The site on this bacterial GrpB family protein poses a mixed chemical problem. Aromatic and aliphatic surfaces lie among charged side chains and long loops, so a binder must cover nonpolar patches while satisfying the polar groups around them. The starting point is a helical minibinder of 67 residues. All structures and binding changes described here come from computation, and none is a laboratory measurement.

Target: MPITVVAYDPDWPSRFGRERAVLEEALAPWLIGGVHHVGSTAVPGLAAKPIIDIVAGVRDLAGAAPAIGVLAEHGYVHAPHRPRAYWFYRTATRSAEHTHHLHLTEPGSDLWRERLAFRDALRGDPALRQEYQALKLSLAESHDVVDGYTADKRDFVARVLASAGVTLAPRPATAVINTLDPGDPR

Starting design: MDLSFIKDYKDPEVKAYYKAFLKRKKELYEEYIESGSPGAKEKYEERVEDLEERMYAFLMSQDWNHV

## Mutant 1

The predicted outcome of R54H with N65L is a loss of binding. Binder Arg54, in the third helix, originally hydrogen-bonds to the backbone of target Thr179, while Asn65, in the C-terminal tail, rests against target Tyr149. The mutant cannot be placed reliably, so the cause is unresolved.

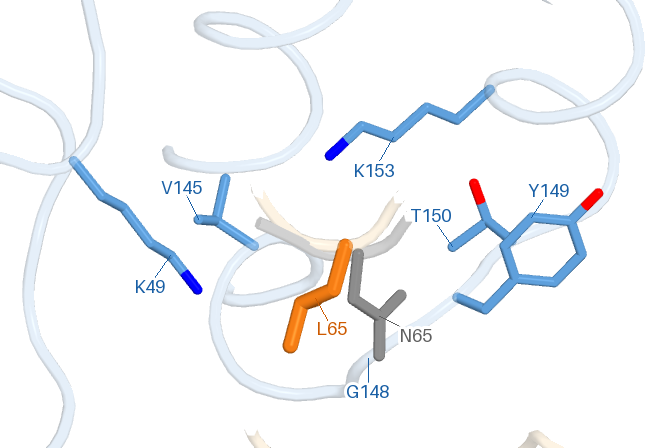
N65L near target Tyr149 and Lys153, with the old side chain gray, the new orange and target residues blue. These views use one predicted model apiece and draw its polar contacts as dashes; the text counts only contacts that most of the models share.

## Mutant 2

Given Q62N and N65G, the mutant is expected to fall far short of the working design. Shortening binder Gln62 may break its hydrogen bond to target Arg171, and glycine may leave the tail too flexible. No dependable pose emerges to confirm either idea.

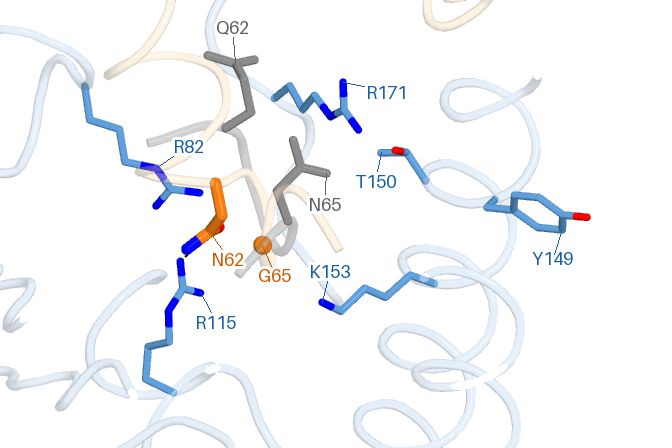
Q62N and N65G near target Arg171, Tyr149 and Lys153.

## Mutant 3

Together, E53H and N65A are predicted to help binding. Binder Glu53 only grazes target Tyr89, whereas histidine lies against target Ala96. Binder Ala65 keeps the backbone hydrogen bond to target Lys153, suggesting that the asparagine amide is dispensable. Either substitution could be responsible, and both enter the working design.

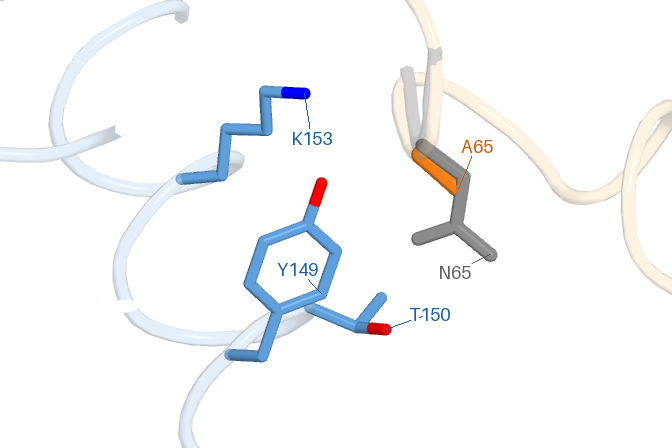
N65A near target Tyr149, Thr150 and Lys153.

## Mutant 4

Modeling suggests that Y17Q with A57Y greatly loosens binding. Binder Tyr17, in the second helix, contacts target His81, Val176 and Leu180, while Ala57 sits against target Trp87 and Tyr89. Removing one ring may cost packing and adding the other may cause crowding, but the mutant's position is uncertain.

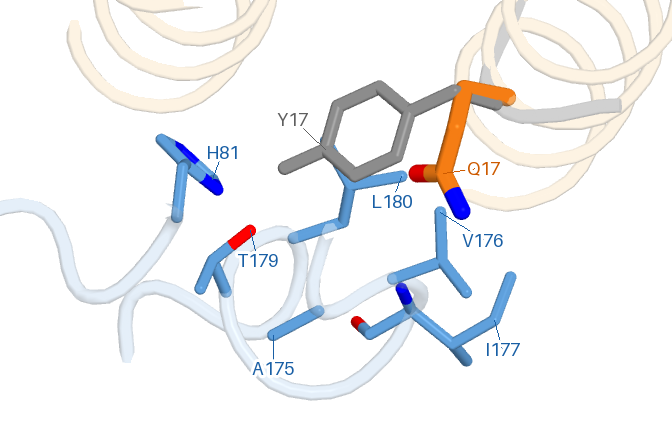
Y17Q laid onto the earlier pose, near target His81, Val176 and Leu180.

## Mutant 5

The computed outcome of D2E with R47L is no real change in binding. Binder Asp2 only brushes target Met1, as Arg47 does target Pro182 and Gly183, and neither replacement makes lasting contact. Both positions appear peripheral, and the working design stands.

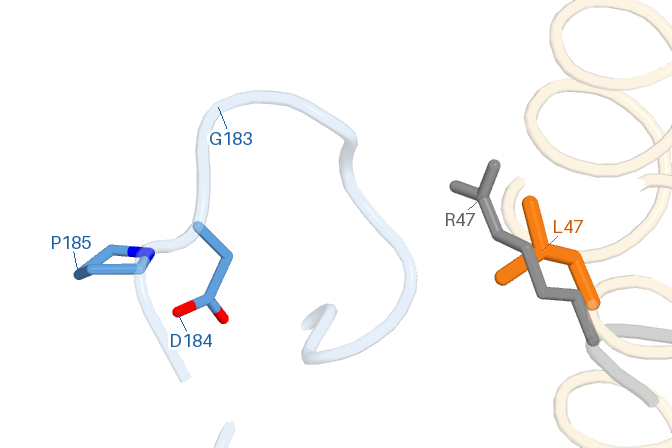
R47L near target Gly183, Asp184 and Pro185.

## Mutant 6

With K10G and D63E, predicted binding falls well below that of the working design. Glycine removes the binder side chain lying against target Asp147. Glutamate keeps the charge of binder Asp63, but its extra length may disturb the salt bridge to target Arg154. Without a credible pose, this remains conjecture.

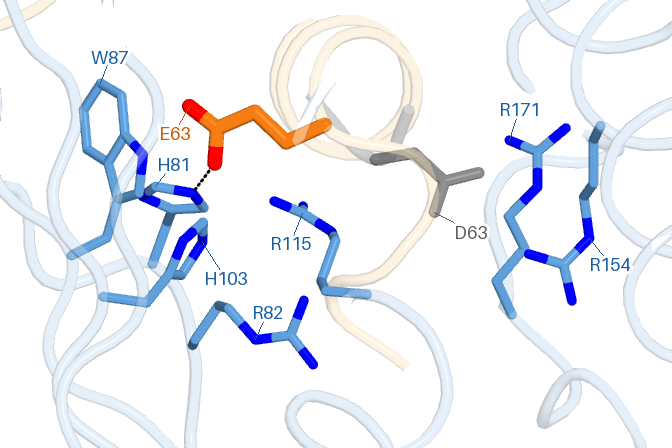
D63E near target Arg115, Arg154 and Arg171.

## Mutant 7

R54N and L59Y together help predicted binding substantially. Binder Arg54 donates a hydrogen bond to the backbone of target Thr179; the compact asparagine amide keeps this and adds bonds to target His81 and the Leu180 backbone. Binder Tyr59 just reaches target Asp147, where leucine had no steady partner. Elsewhere, binder Lys10 pairs with target Asp152, and binder Asp11 and Pro12 settle against target Tyr149. The contacts point toward Asn54 without isolating it, and both substitutions are carried forward.

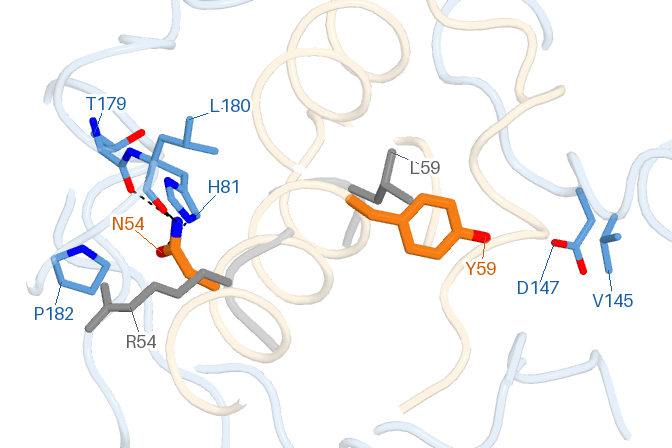
R54N and L59Y near target His81, Asp147, Thr179 and Leu180.

## Mutant 8

The modeled complex suggests that E13S with S61M weakens binding sharply. Binder residue 13 trades contact with target Arg171 for a hydrogen bond to target Thr174. Binder Met61 touches target Trp87, as serine does, and also His81. Its bulk may shift the binder, whose Lys10 loses its salt bridge.

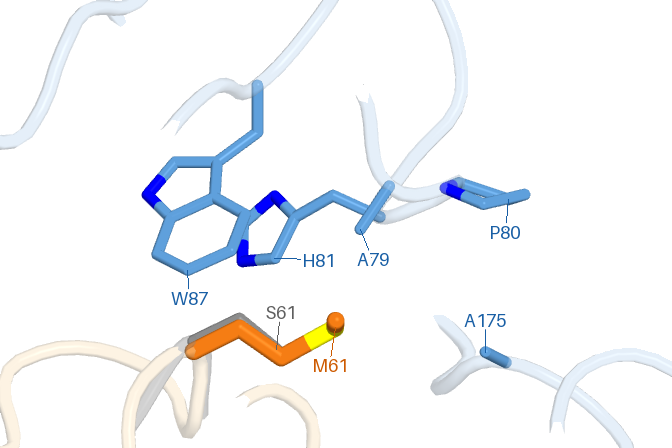
S61M near target His81 and Trp87.

## Mutant 9

The expected outcome of K10L with V67Y is a large loss of binding. Leucine at binder position 10 cannot pair with target Asp152 and contacts target Asp147 instead. The binder's terminal Tyr67 reaches target Phe118 and Val157 but loses valine's backbone bond to target Lys153. The added packing apparently does not compensate.

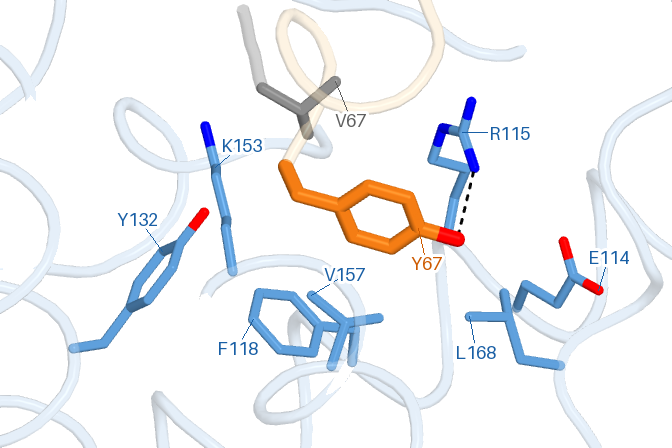
V67Y near target Arg115, Phe118 and Val157.

## Mutant 10

Given K10H and S61D, the mutant is expected to trail the working design badly. The binder adopts a different pose: residue 10 leaves target Tyr149 and Asp152 for Trp87 and Tyr89, while residue 61 leaves target Trp87 for Arg154 and Arg171. The carboxylate may suit those arginines better than an aromatic surface, at the expense of the original fit.

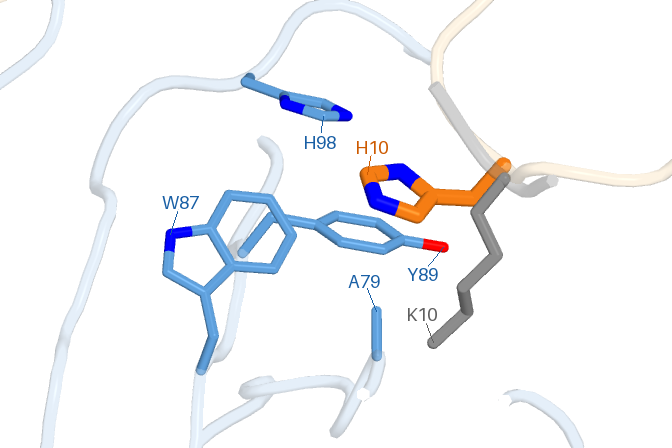
K10H near target Trp87 and Tyr89, with the old binder laid onto the new pose.

## Mutant 11

F58E with S61I is predicted to hinder binding severely. A charge replaces the binder ring that lies against target His81 and Thr174, and a branched side chain replaces the serine beside target Trp87. Either could disrupt the third helix's fit, though no trustworthy complex is obtained.

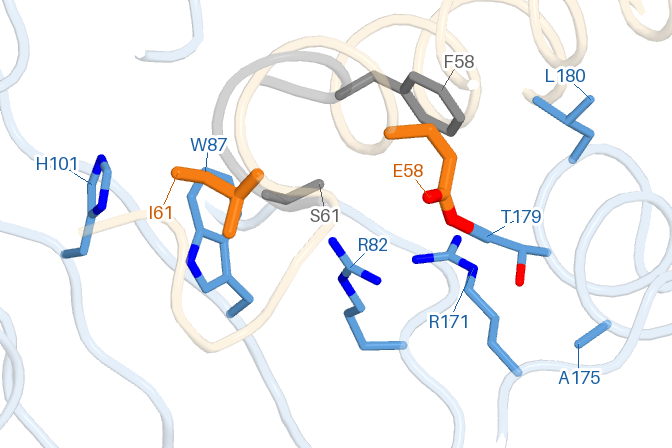
F58E and S61I near target Trp87, Arg171 and Leu180.

## Mutant 12

Modeling indicates that K10R with D63A loosens binding considerably. Binder Arg10 keeps lysine's charge but moves from target Tyr149 and Asp152 to Val146 and Asp147. Binder Ala63 forfeits aspartate's salt bridge to target Arg154 and hydrogen bond to Thr150, making only a backbone bond to target Lys153. Both lost charge pairs plausibly matter.

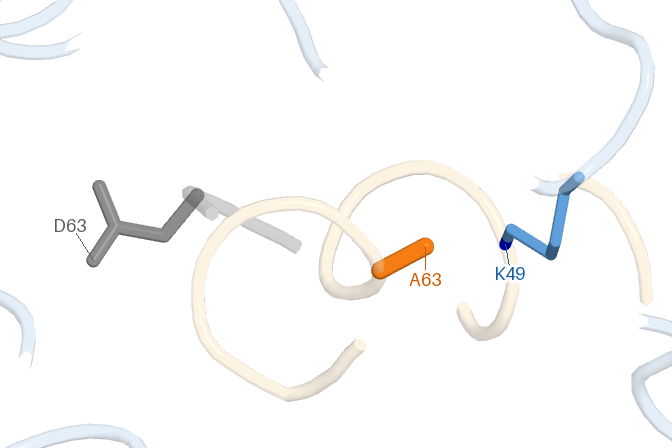
D63A near target Lys49, with the old binder laid onto the new pose.

## Mutant 13

The predicted outcome of Y17F with N54S is essentially unchanged binding. Binder Phe17 gives up tyrosine's hydrogen bonds to target Thr179 and Leu180 but still contacts Leu180. Binder Ser54 retains asparagine's bond to that leucine's backbone. A ring and a small polar residue seem sufficient, though neither substitution is adopted.

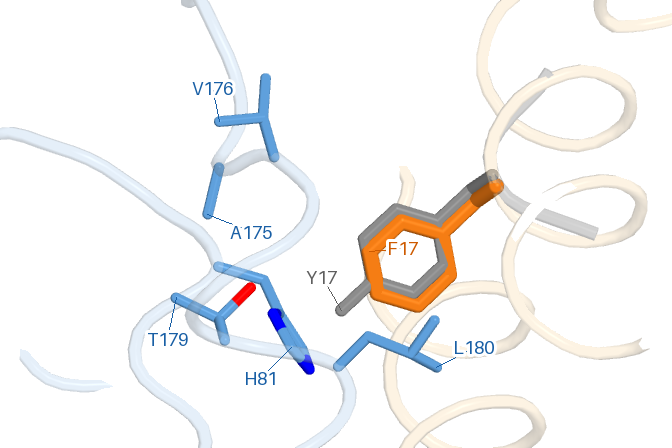
Y17F near target Val176, Thr179 and Leu180.

## Mutant 14

With D8K and A57L, the mutant is expected to bind far less well than the working design. Binder residue 8, formerly skimming target Asp144, now reaches His143 and Val146. Binder residue 57 keeps target Tyr89 but exchanges Trp87 for Ala79. As with tyrosine earlier, the larger side chain may prevent a close approach.

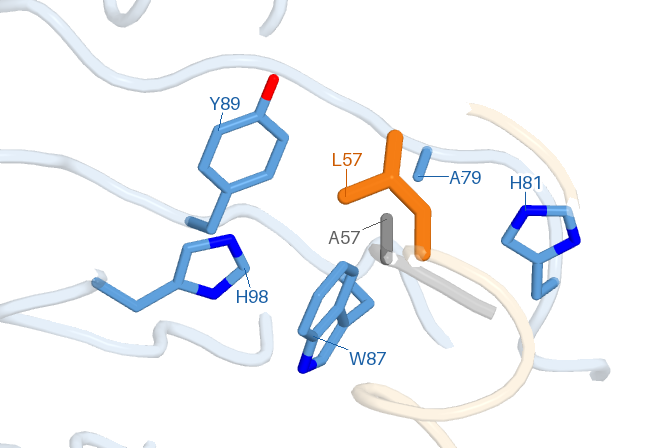
A57L near target Ala79, Trp87 and Tyr89.

## Mutant 15

R47H with D63S strongly hinders computed binding. Binder residue 47 gives up its current salt bridge to target Asp181 and rests against Asp184 and Pro185. Binder Ser63 scarcely reaches target Thr150 and cannot pair with Arg154. Since position 47 tolerates leucine in an earlier design, losing Asp63 is the likelier cause.

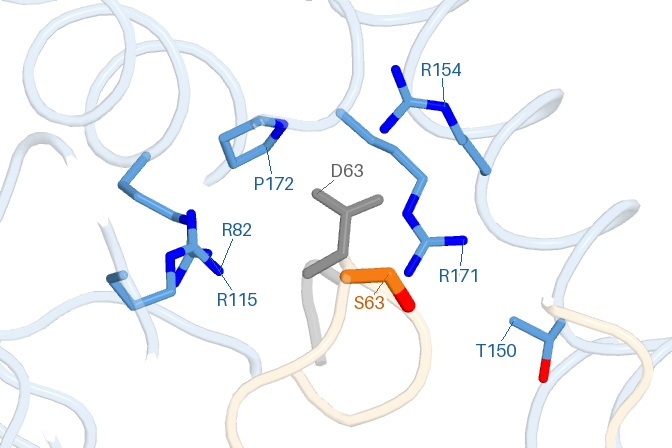
D63S near target Thr150, Arg154 and Arg171.

## Mutant 16

The calculations suggest that M60A with H66K greatly weakens binding. Alanine is probably too short to replace binder Met60 against target Ile3, His98 and His101. Lysine may be repelled by target Lys49, the hydrogen-bond partner of binder His66. The pose is too uncertain to separate these effects.

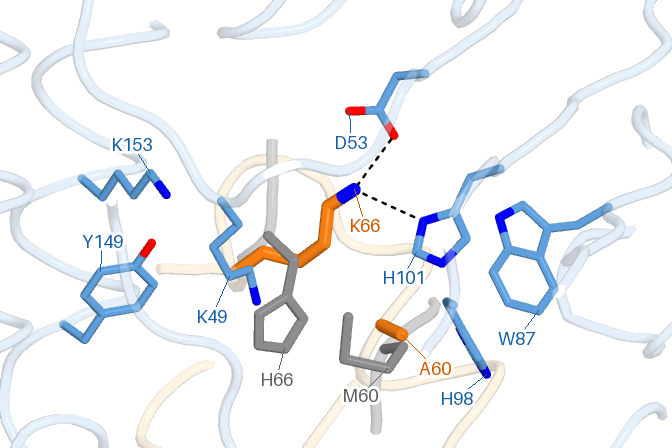
M60A and H66K near target Lys49, His98 and His101.

## Mutant 17

The expected outcome of E13D with R47Y is no appreciable change in binding. Binder Asp13 forms a salt bridge with target Arg171, which glutamate merely touches. Binder Tyr47 exchanges arginine's pairing with target Asp181 for contact with Pro182. The effects may cancel or both be small, and the working design is retained.

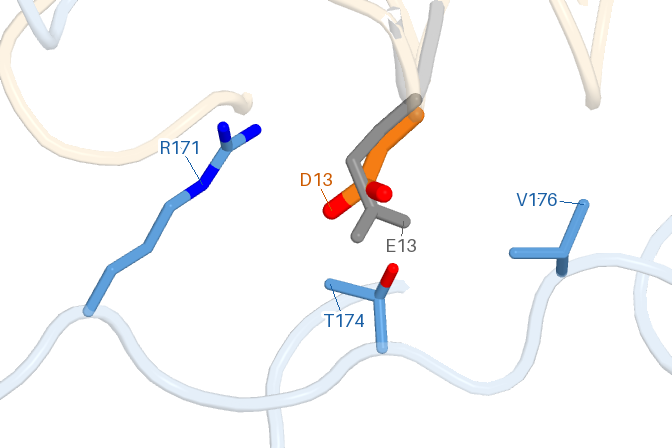
E13D near target Arg171, Thr174 and Val176.

## What the predictions favor

The best design is mutant 7, which carries E53H, R54N, L59Y and N65A and is predicted to bind far better than the starting design, with a confidently modeled interface.

Final design: MDLSFIKDYKDPEVKAYYKAFLKRKKELYEEYIESGSPGAKEKYEERVEDLEHNMYAFYMSQDWAHV

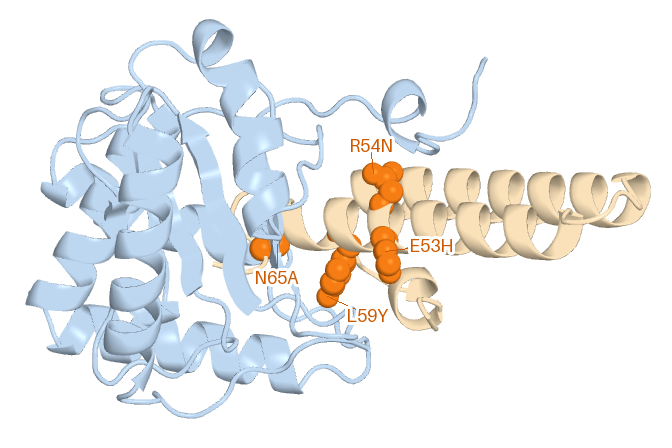
The final complex, with the target pale blue, the binder pale orange and side chains that differ from the start as orange spheres.

Because substitutions come in pairs, preferences at single positions are inferences. On the binder's third helix, the predictions favor small residues at 57 and 61 against target Trp87, flanked by nonpolar Phe58 and Met60. Near target Leu180, they favor an aromatic ring at binder position 17 and a short hydrogen-bonding side chain at 54.

In the binder's tail, Asp63 pairs with target Arg154, and the never-varied Trp64 lies against target Phe118, Val157 and Leu168. Ala65, His66 and Val67 add hydrogen bonds, largely through the backbone. Lysine is favored at binder position 10, opposite target Asp152, while position 47 appears permissive.

The predictions argue against bulk at binder positions 57, 61 and 67, added charge at 58, 61 or 66, and shortening Met60. They also disfavor replacing Lys10 or Asp63, even with a residue of the same charge.